Binder edits at an ester cyclase interface

A leucine on one of the target's helices meets side chains from two helices of a 92-residue minibinder. The target is an ester cyclase from Halobacteriales, or possibly one domain of it. All structures and binding effects here are computed predictions, not experimental findings.

Target sequence: MSIGTTDNETVVRRDIEEVWSSDGDLNAIDDTVTDDFVYHTSMMEINGPAEYREMAEETRKMFSDFDMDIEDVISSDDEVVVRYTMRGTNTGGMMGKEPTNERIEMTGIIIDRLEDGKIRERYENADELGMLVQLGVIELPPEMREIEE

Starting binder: GLKKLLKKVKKIAKKQKKIYAAATPDGDDDAIEVNHEFAKVQGQLIQAVLEAQANGEDVTKEILEYYKILKKNAKLDKKYLKKVKRLQKAAQ

Predicted complex (target, then binder):
Amino acid sequence: MSIGTTDNETVVRRDIEEVWSSDGDLNAIDDTVTDDFVYHTSMMEINGPAEYREMAEETRKMFSDFDMDIEDVISSDDEVVVRYTMRGTNTGGMMGKEPTNERIEMTGIIIDRLEDGKIRERYENADELGMLVQLGVIELPPEMREIEE
Amino acid sequence: GLKKLLKKVKKIAKKQKKIYAAATPDGDDDAIEVNHEFAKVQGQLIQAVLEAQANGEDVTKEILEYYKILKKNAKLDKKYLKKVKRLQKAAQ
């Protein structure tokens, strides 16, 4: 019987479903991450369940109807990798900018290392520049923002 | 500055492509590390862009160059995960 691989994927999926959707239950954090959890993003490091909850709460203030669609999942040993598409409507603004009321889309990858059935460490690499351009925080001419379409 | 960060991102993207091509079904600490390197440089690059624009500098060329690298990186990530999935199925 393989220990942790199937259970690990279930824990990661539950974390994403509860924490990274506007309708989820943030109390799930107590079940999905360790006390010494560290979450590495491009611009900051989130340390522990309390900071993680705060990050989720702030995200929910910036976006309504927010969720993460899981596109691909692989798991092996104590690692789970998720490729996702995050979507939400910017109804609360961001980084001092007025709300755009536009639906944004950001793709990314999460790499989780689990310990004893909880996420101990998360590394995220996402299209954050693309998100900031969609939100108008980083300014480009309109035709240039649509280069990949 | 921004040109130095773009050079760094290009180097990391090339390293990532090579690591992803060598993928195994068991995952890869090198893939995690290089993915994290990419994310960290993105953070530095975003901060440099925000500072340049706040100072009235035109950095459109640099932003577009990085945006192309970022989109190519997203395609590589997708290919990597699909490859690992196929390798894991073949190993069952």

Each round edits the reference, meaning the best binder so far, and is compared with it. Only edits from improving rounds carry forward.

Is the binder with lysine in place of Ile46 and tryptophan in place of Lys85 a weaker or stronger partner? Far weaker, the model predicts. Ile46 lies against the target's Met43, Glu128, Leu129 and Leu132. Lysine forms a salt bridge with Glu128 but leaves Met43 and Leu129, while position 85 touches target Ile74 either way. A charge probably suits the largely nonpolar patch around position 46 poorly, though neither edit is tested alone.

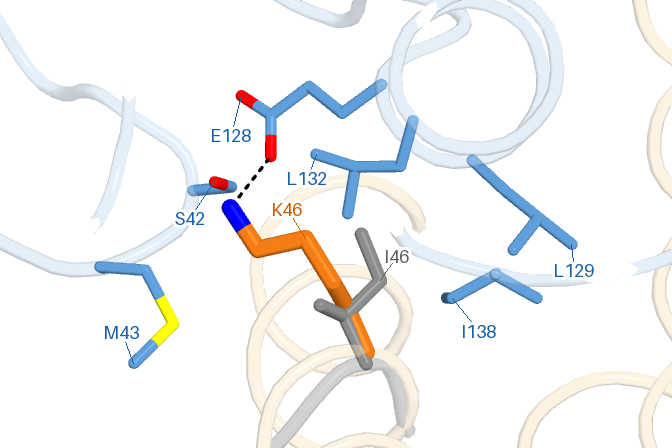
Lysine (orange) in place of Ile46 (gray), with target residues in blue, including Met43, Glu128 and Leu129. Only one of the repeated predictions is pictured each time, with dashes for its possible hydrogen bonds; the text counts only contacts that most of the models share.

Which way does affinity move with phenylalanine in place of Leu70? Upward, by prediction, and this becomes the reference. Leucine touches target Leu129, whereas the ring rests on Ala126 and Asp127. The binder's Gln42 and Ala39 backbone also gain hydrogen bonds to target Ser42. The broader side chain may seat the binder better.

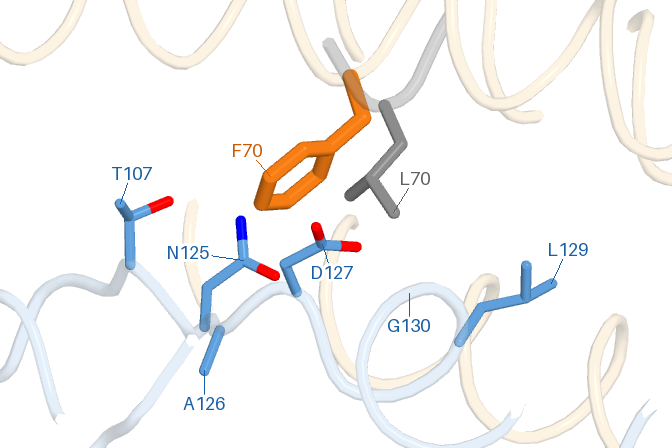
Phenylalanine in place of Leu70, with target Ala126, Asp127 and Leu129.

For valine in place of Ile32, what is the direction of any change in binding? No clear change is predicted. Both side chains contact the target's Ile111 and Tyr123, so isoleucine's extra carbon seems dispensable.

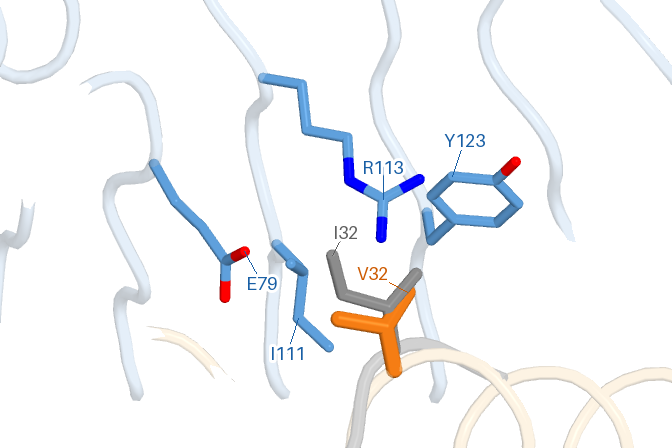
Valine in place of Ile32, with target Ile111 and Tyr123.

Do tyrosines in place of Asn35 and Gln88 make a weaker or stronger partner? A much weaker one, as modelled. Asn35 touches target Ile111; Tyr35 spreads further and hydrogen bonds to the backbone of target Ile109 and Asn125. Tyr88 leans on target Ser76 but loses glutamine's bond to the Ser75 backbone. Hydrogen bonds to target Ser42 and Leu129 also disappear. Added bulk may disturb the fit, but either edit could be responsible.

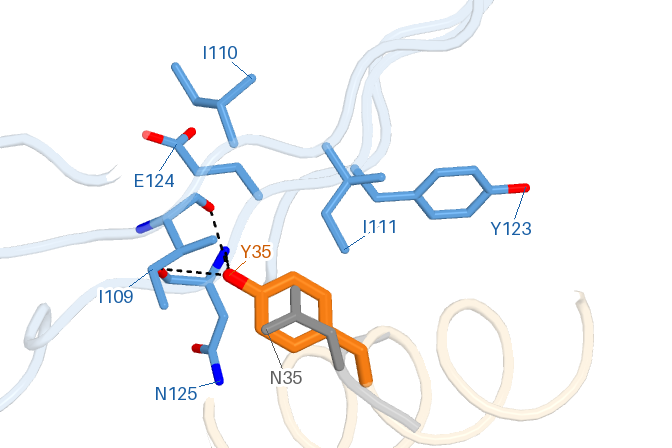
Tyrosine in place of Asn35, with target Ile109, Ile111 and Asn125.

Where does affinity go with leucine in place of Ile63? Downward, in the prediction. The side chain moves from the target's Leu140 to Leu129 and Met144, and binder Gln53 stops resting against target Glu139. Isoleucine's branching may hold this target loop better, although the two side chains are the same size.

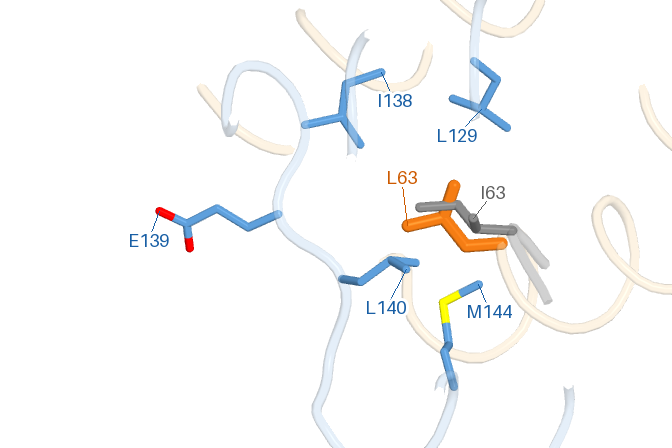
Leucine in place of Ile63, with target Leu129, Leu140 and Met144.

With isoleucine in place of Gly27, how does binding change, if at all? Predicted binding improves, and the edit joins the reference. Glycine, in a binder loop, only grazes the target's Ser76 and Glu79. Isoleucine covers both, along with Ile74, Ser75 and Val81, and binder Asp26 gains a hydrogen bond to target Ser76. Burying more of these strands plausibly explains the gain.

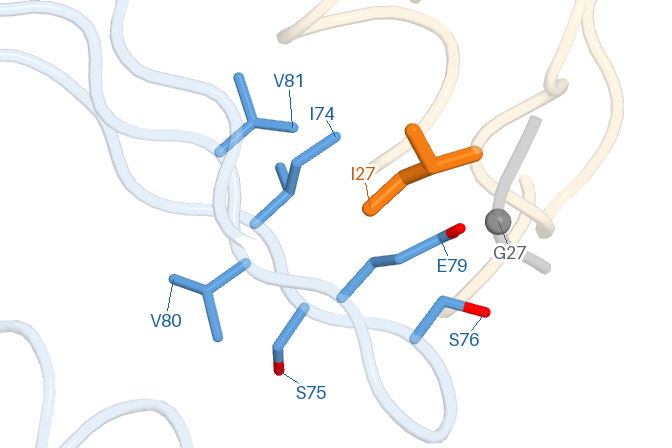
Isoleucine in place of Gly27, with target Ile74, Ser76 and Val81.

Is the variant with valine in place of Ala31 and leucine in place of Tyr67 weaker or stronger? Stronger, the model suggests, and both edits carry forward. Valine brushes target Ile111, where alanine has no lasting contact. Leucine stays against target Leu129 but gives up tyrosine's contact and hydrogen bond with Gly130. Elsewhere, binder Phe38 and Ile63 reach target Asn125 and Ile138, respectively. The helices may settle more favorably, but neither edit can be credited alone.

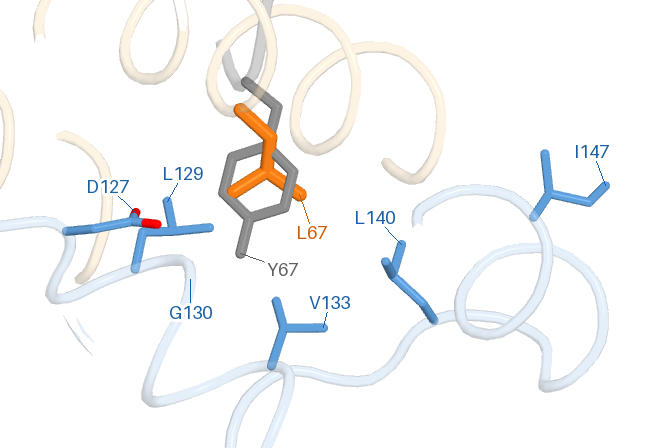
Leucine in place of Tyr67, with target Leu129 and Gly130.

Which direction does affinity take with serine in place of Ala39? Computed affinity stays put. Alanine sits against the target's Ser42 and Asn125; serine keeps Asn125 and hydrogen bonds to the Glu124 backbone. That bond may only repay the cost of taking a hydroxyl out of water.

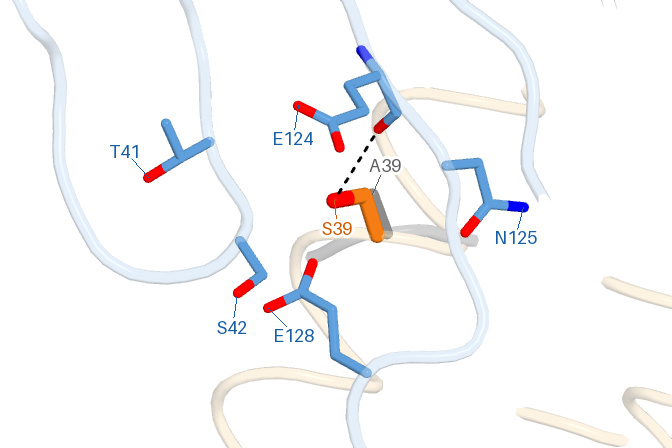
Serine in place of Ala39, with target Ser42, Glu124 and Asn125.

For tryptophan in place of Thr60, does binding shift either way? Not appreciably, as predicted. Threonine touches target Leu140, while tryptophan meets Pro141 and Met144 instead, apparently an even exchange despite its much larger surface.

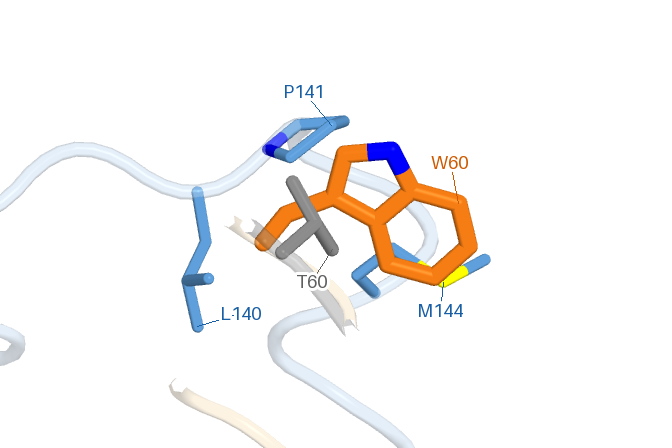
Tryptophan in place of Thr60, with target Leu140, Pro141 and Met144.

Does threonine in place of Leu67 give a weaker or stronger partner? Neither, according to the model. Position 67 loses its hold on target Leu129, but binder Leu45 now touches that residue. Either Leu45 compensates or the lost contact contributes little.

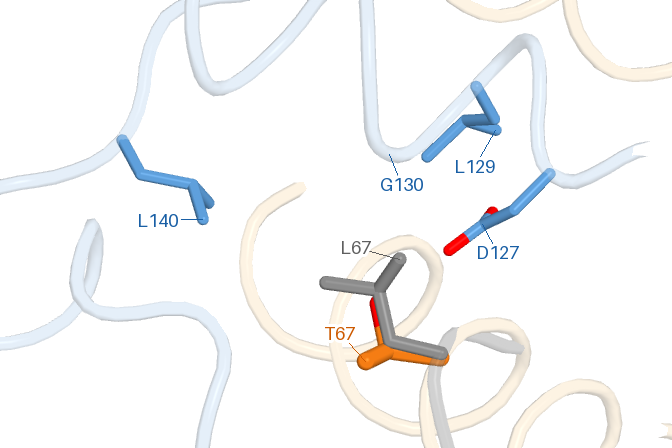
Threonine in place of Leu67, with target Leu129 and Gly130.

Which way does affinity move with aspartate in place of Tyr20? It is expected to stay about level. Tyrosine, on the binder's first helix, scarcely reaches target Ile109, and aspartate makes no consistent contact, so there seems little to lose.

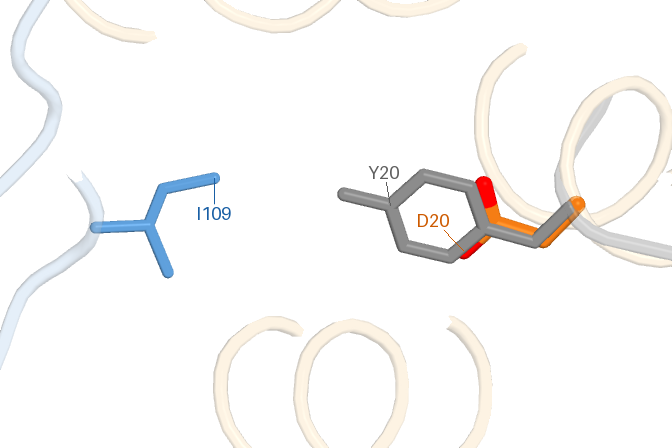
Aspartate in place of Tyr20, with target Ile109.

With asparagine in place of Asp26, what happens to binding? Very little, by prediction. Both hydrogen bond to target Ser76. Asparagine removes a negative charge near target Asp77, so that repulsion is probably mild.

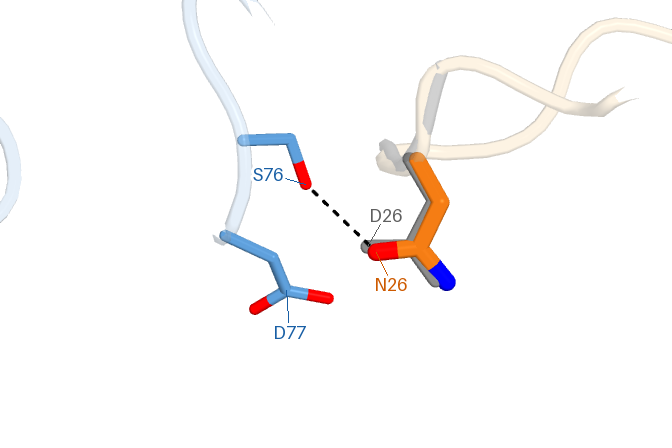
Asparagine in place of Asp26, with target Ser76 and Asp77.

Is the binder weaker or stronger with glutamate in place of Gln92? Apparently neither, as computed. This position ends the binder chain, and neither side chain keeps in touch with the target.

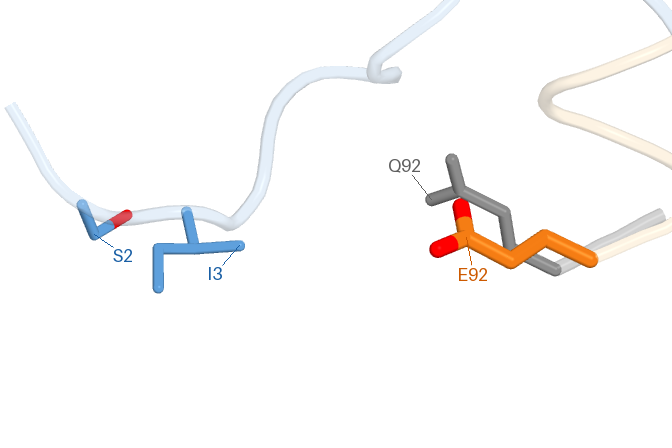
Glutamate in place of Gln92, with target Ser2 and Ile3.

Where does affinity go with threonine in place of Asp29 and aspartate in place of Asn35? Essentially nowhere, in the model. Threonine gives up a salt bridge with target Arg113 but also removes a like charge near Glu79. Asp35 still touches target Ile111 and adds a hydrogen bond to Asn125. These effects may cancel, or each may be small.

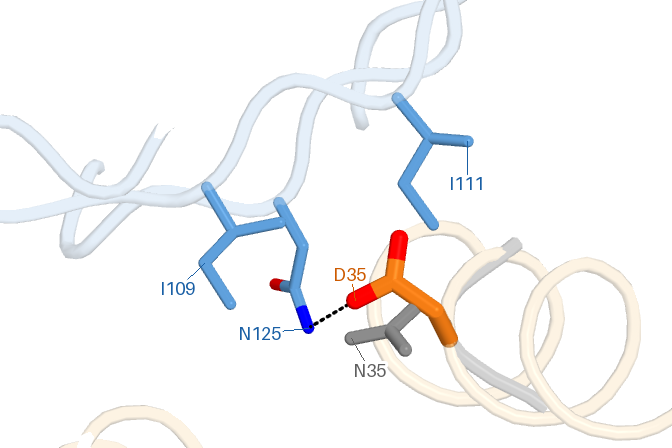
Aspartate in place of Asn35, with target Ile111 and Asn125.

For leucine in place of Ala39, what is the direction of any change? Predicted binding holds about steady. Leucine leaves target Asn125 and reaches His40, Thr41 and Tyr123, while binder His36 loses target His40. As with serine, new contacts seem to bring no net benefit here.

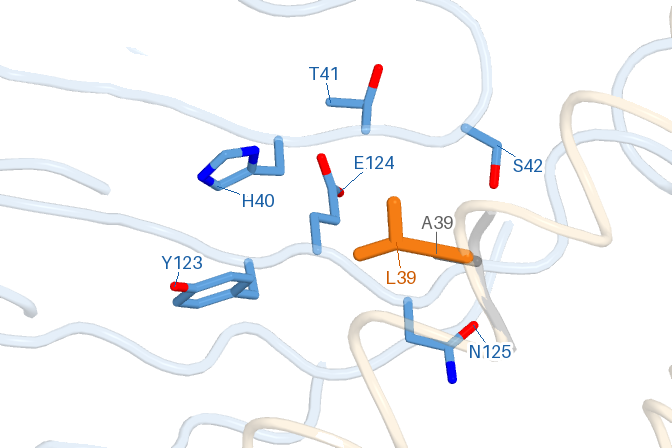
Leucine in place of Ala39, with target His40, Thr41 and Tyr123.

Does isoleucine in place of Leu81 make a weaker or stronger partner? Neither, the prediction indicates. Both lie on the target's Asp72, Ile74 and Val81, and isoleucine's added contact with Arg83 appears to matter little.

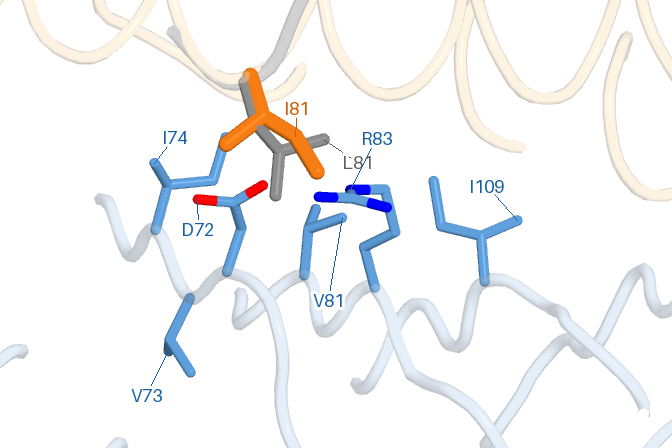
Isoleucine in place of Leu81, with target Ile74, Val81 and Arg83.

The best design overall is the reference set in the seventh round, carrying Ile27, Val31, Leu67 and Phe70. It is predicted to bind far better than the start, and its interface is modelled with confidence.

Its sequence: GLKKLLKKVKKIAKKQKKIYAAATPDIDDDVIEVNHEFAKVQGQLIQAVLEAQANGEDVTKEILEYLKIFKKNAKLDKKYLKKVKRLQKAAQ

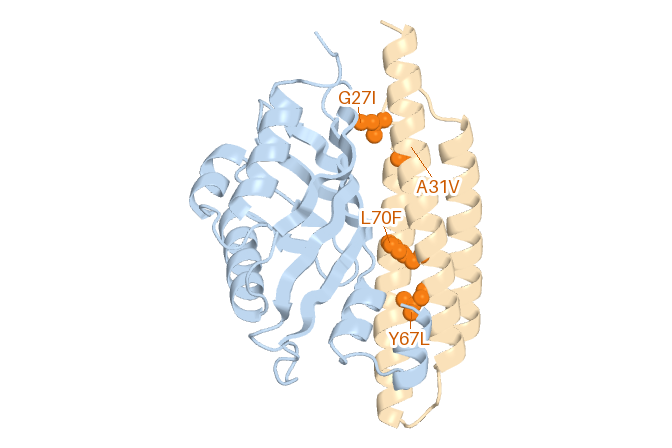
The final complex, with the target pale blue, the binder pale orange and side chains that differ from the start as orange spheres.

The predictions favor nonpolar cover over two regions of this target. On the strands, binder Ile27 and a leucine or isoleucine at 81 cover target Ile74 and Val81, while isoleucine or valine at 32 meets target Ile111 and Tyr123. Around the target's Leu129 helix and the loop after it, the favored binder residues are isoleucines at 46 and 63 and phenylalanine at 70. The binder's Gln42, Gln53 and Gln88 add hydrogen bonds to the target backbone, though none is tested alone.

The predictions disfavor leucine at binder position 63, lysine at 46 paired with tryptophan at 85, and tyrosines together at 35 and 88. They tolerate several side chains at 39 and give no clear reward for the charge changes at 20, 26 and 92.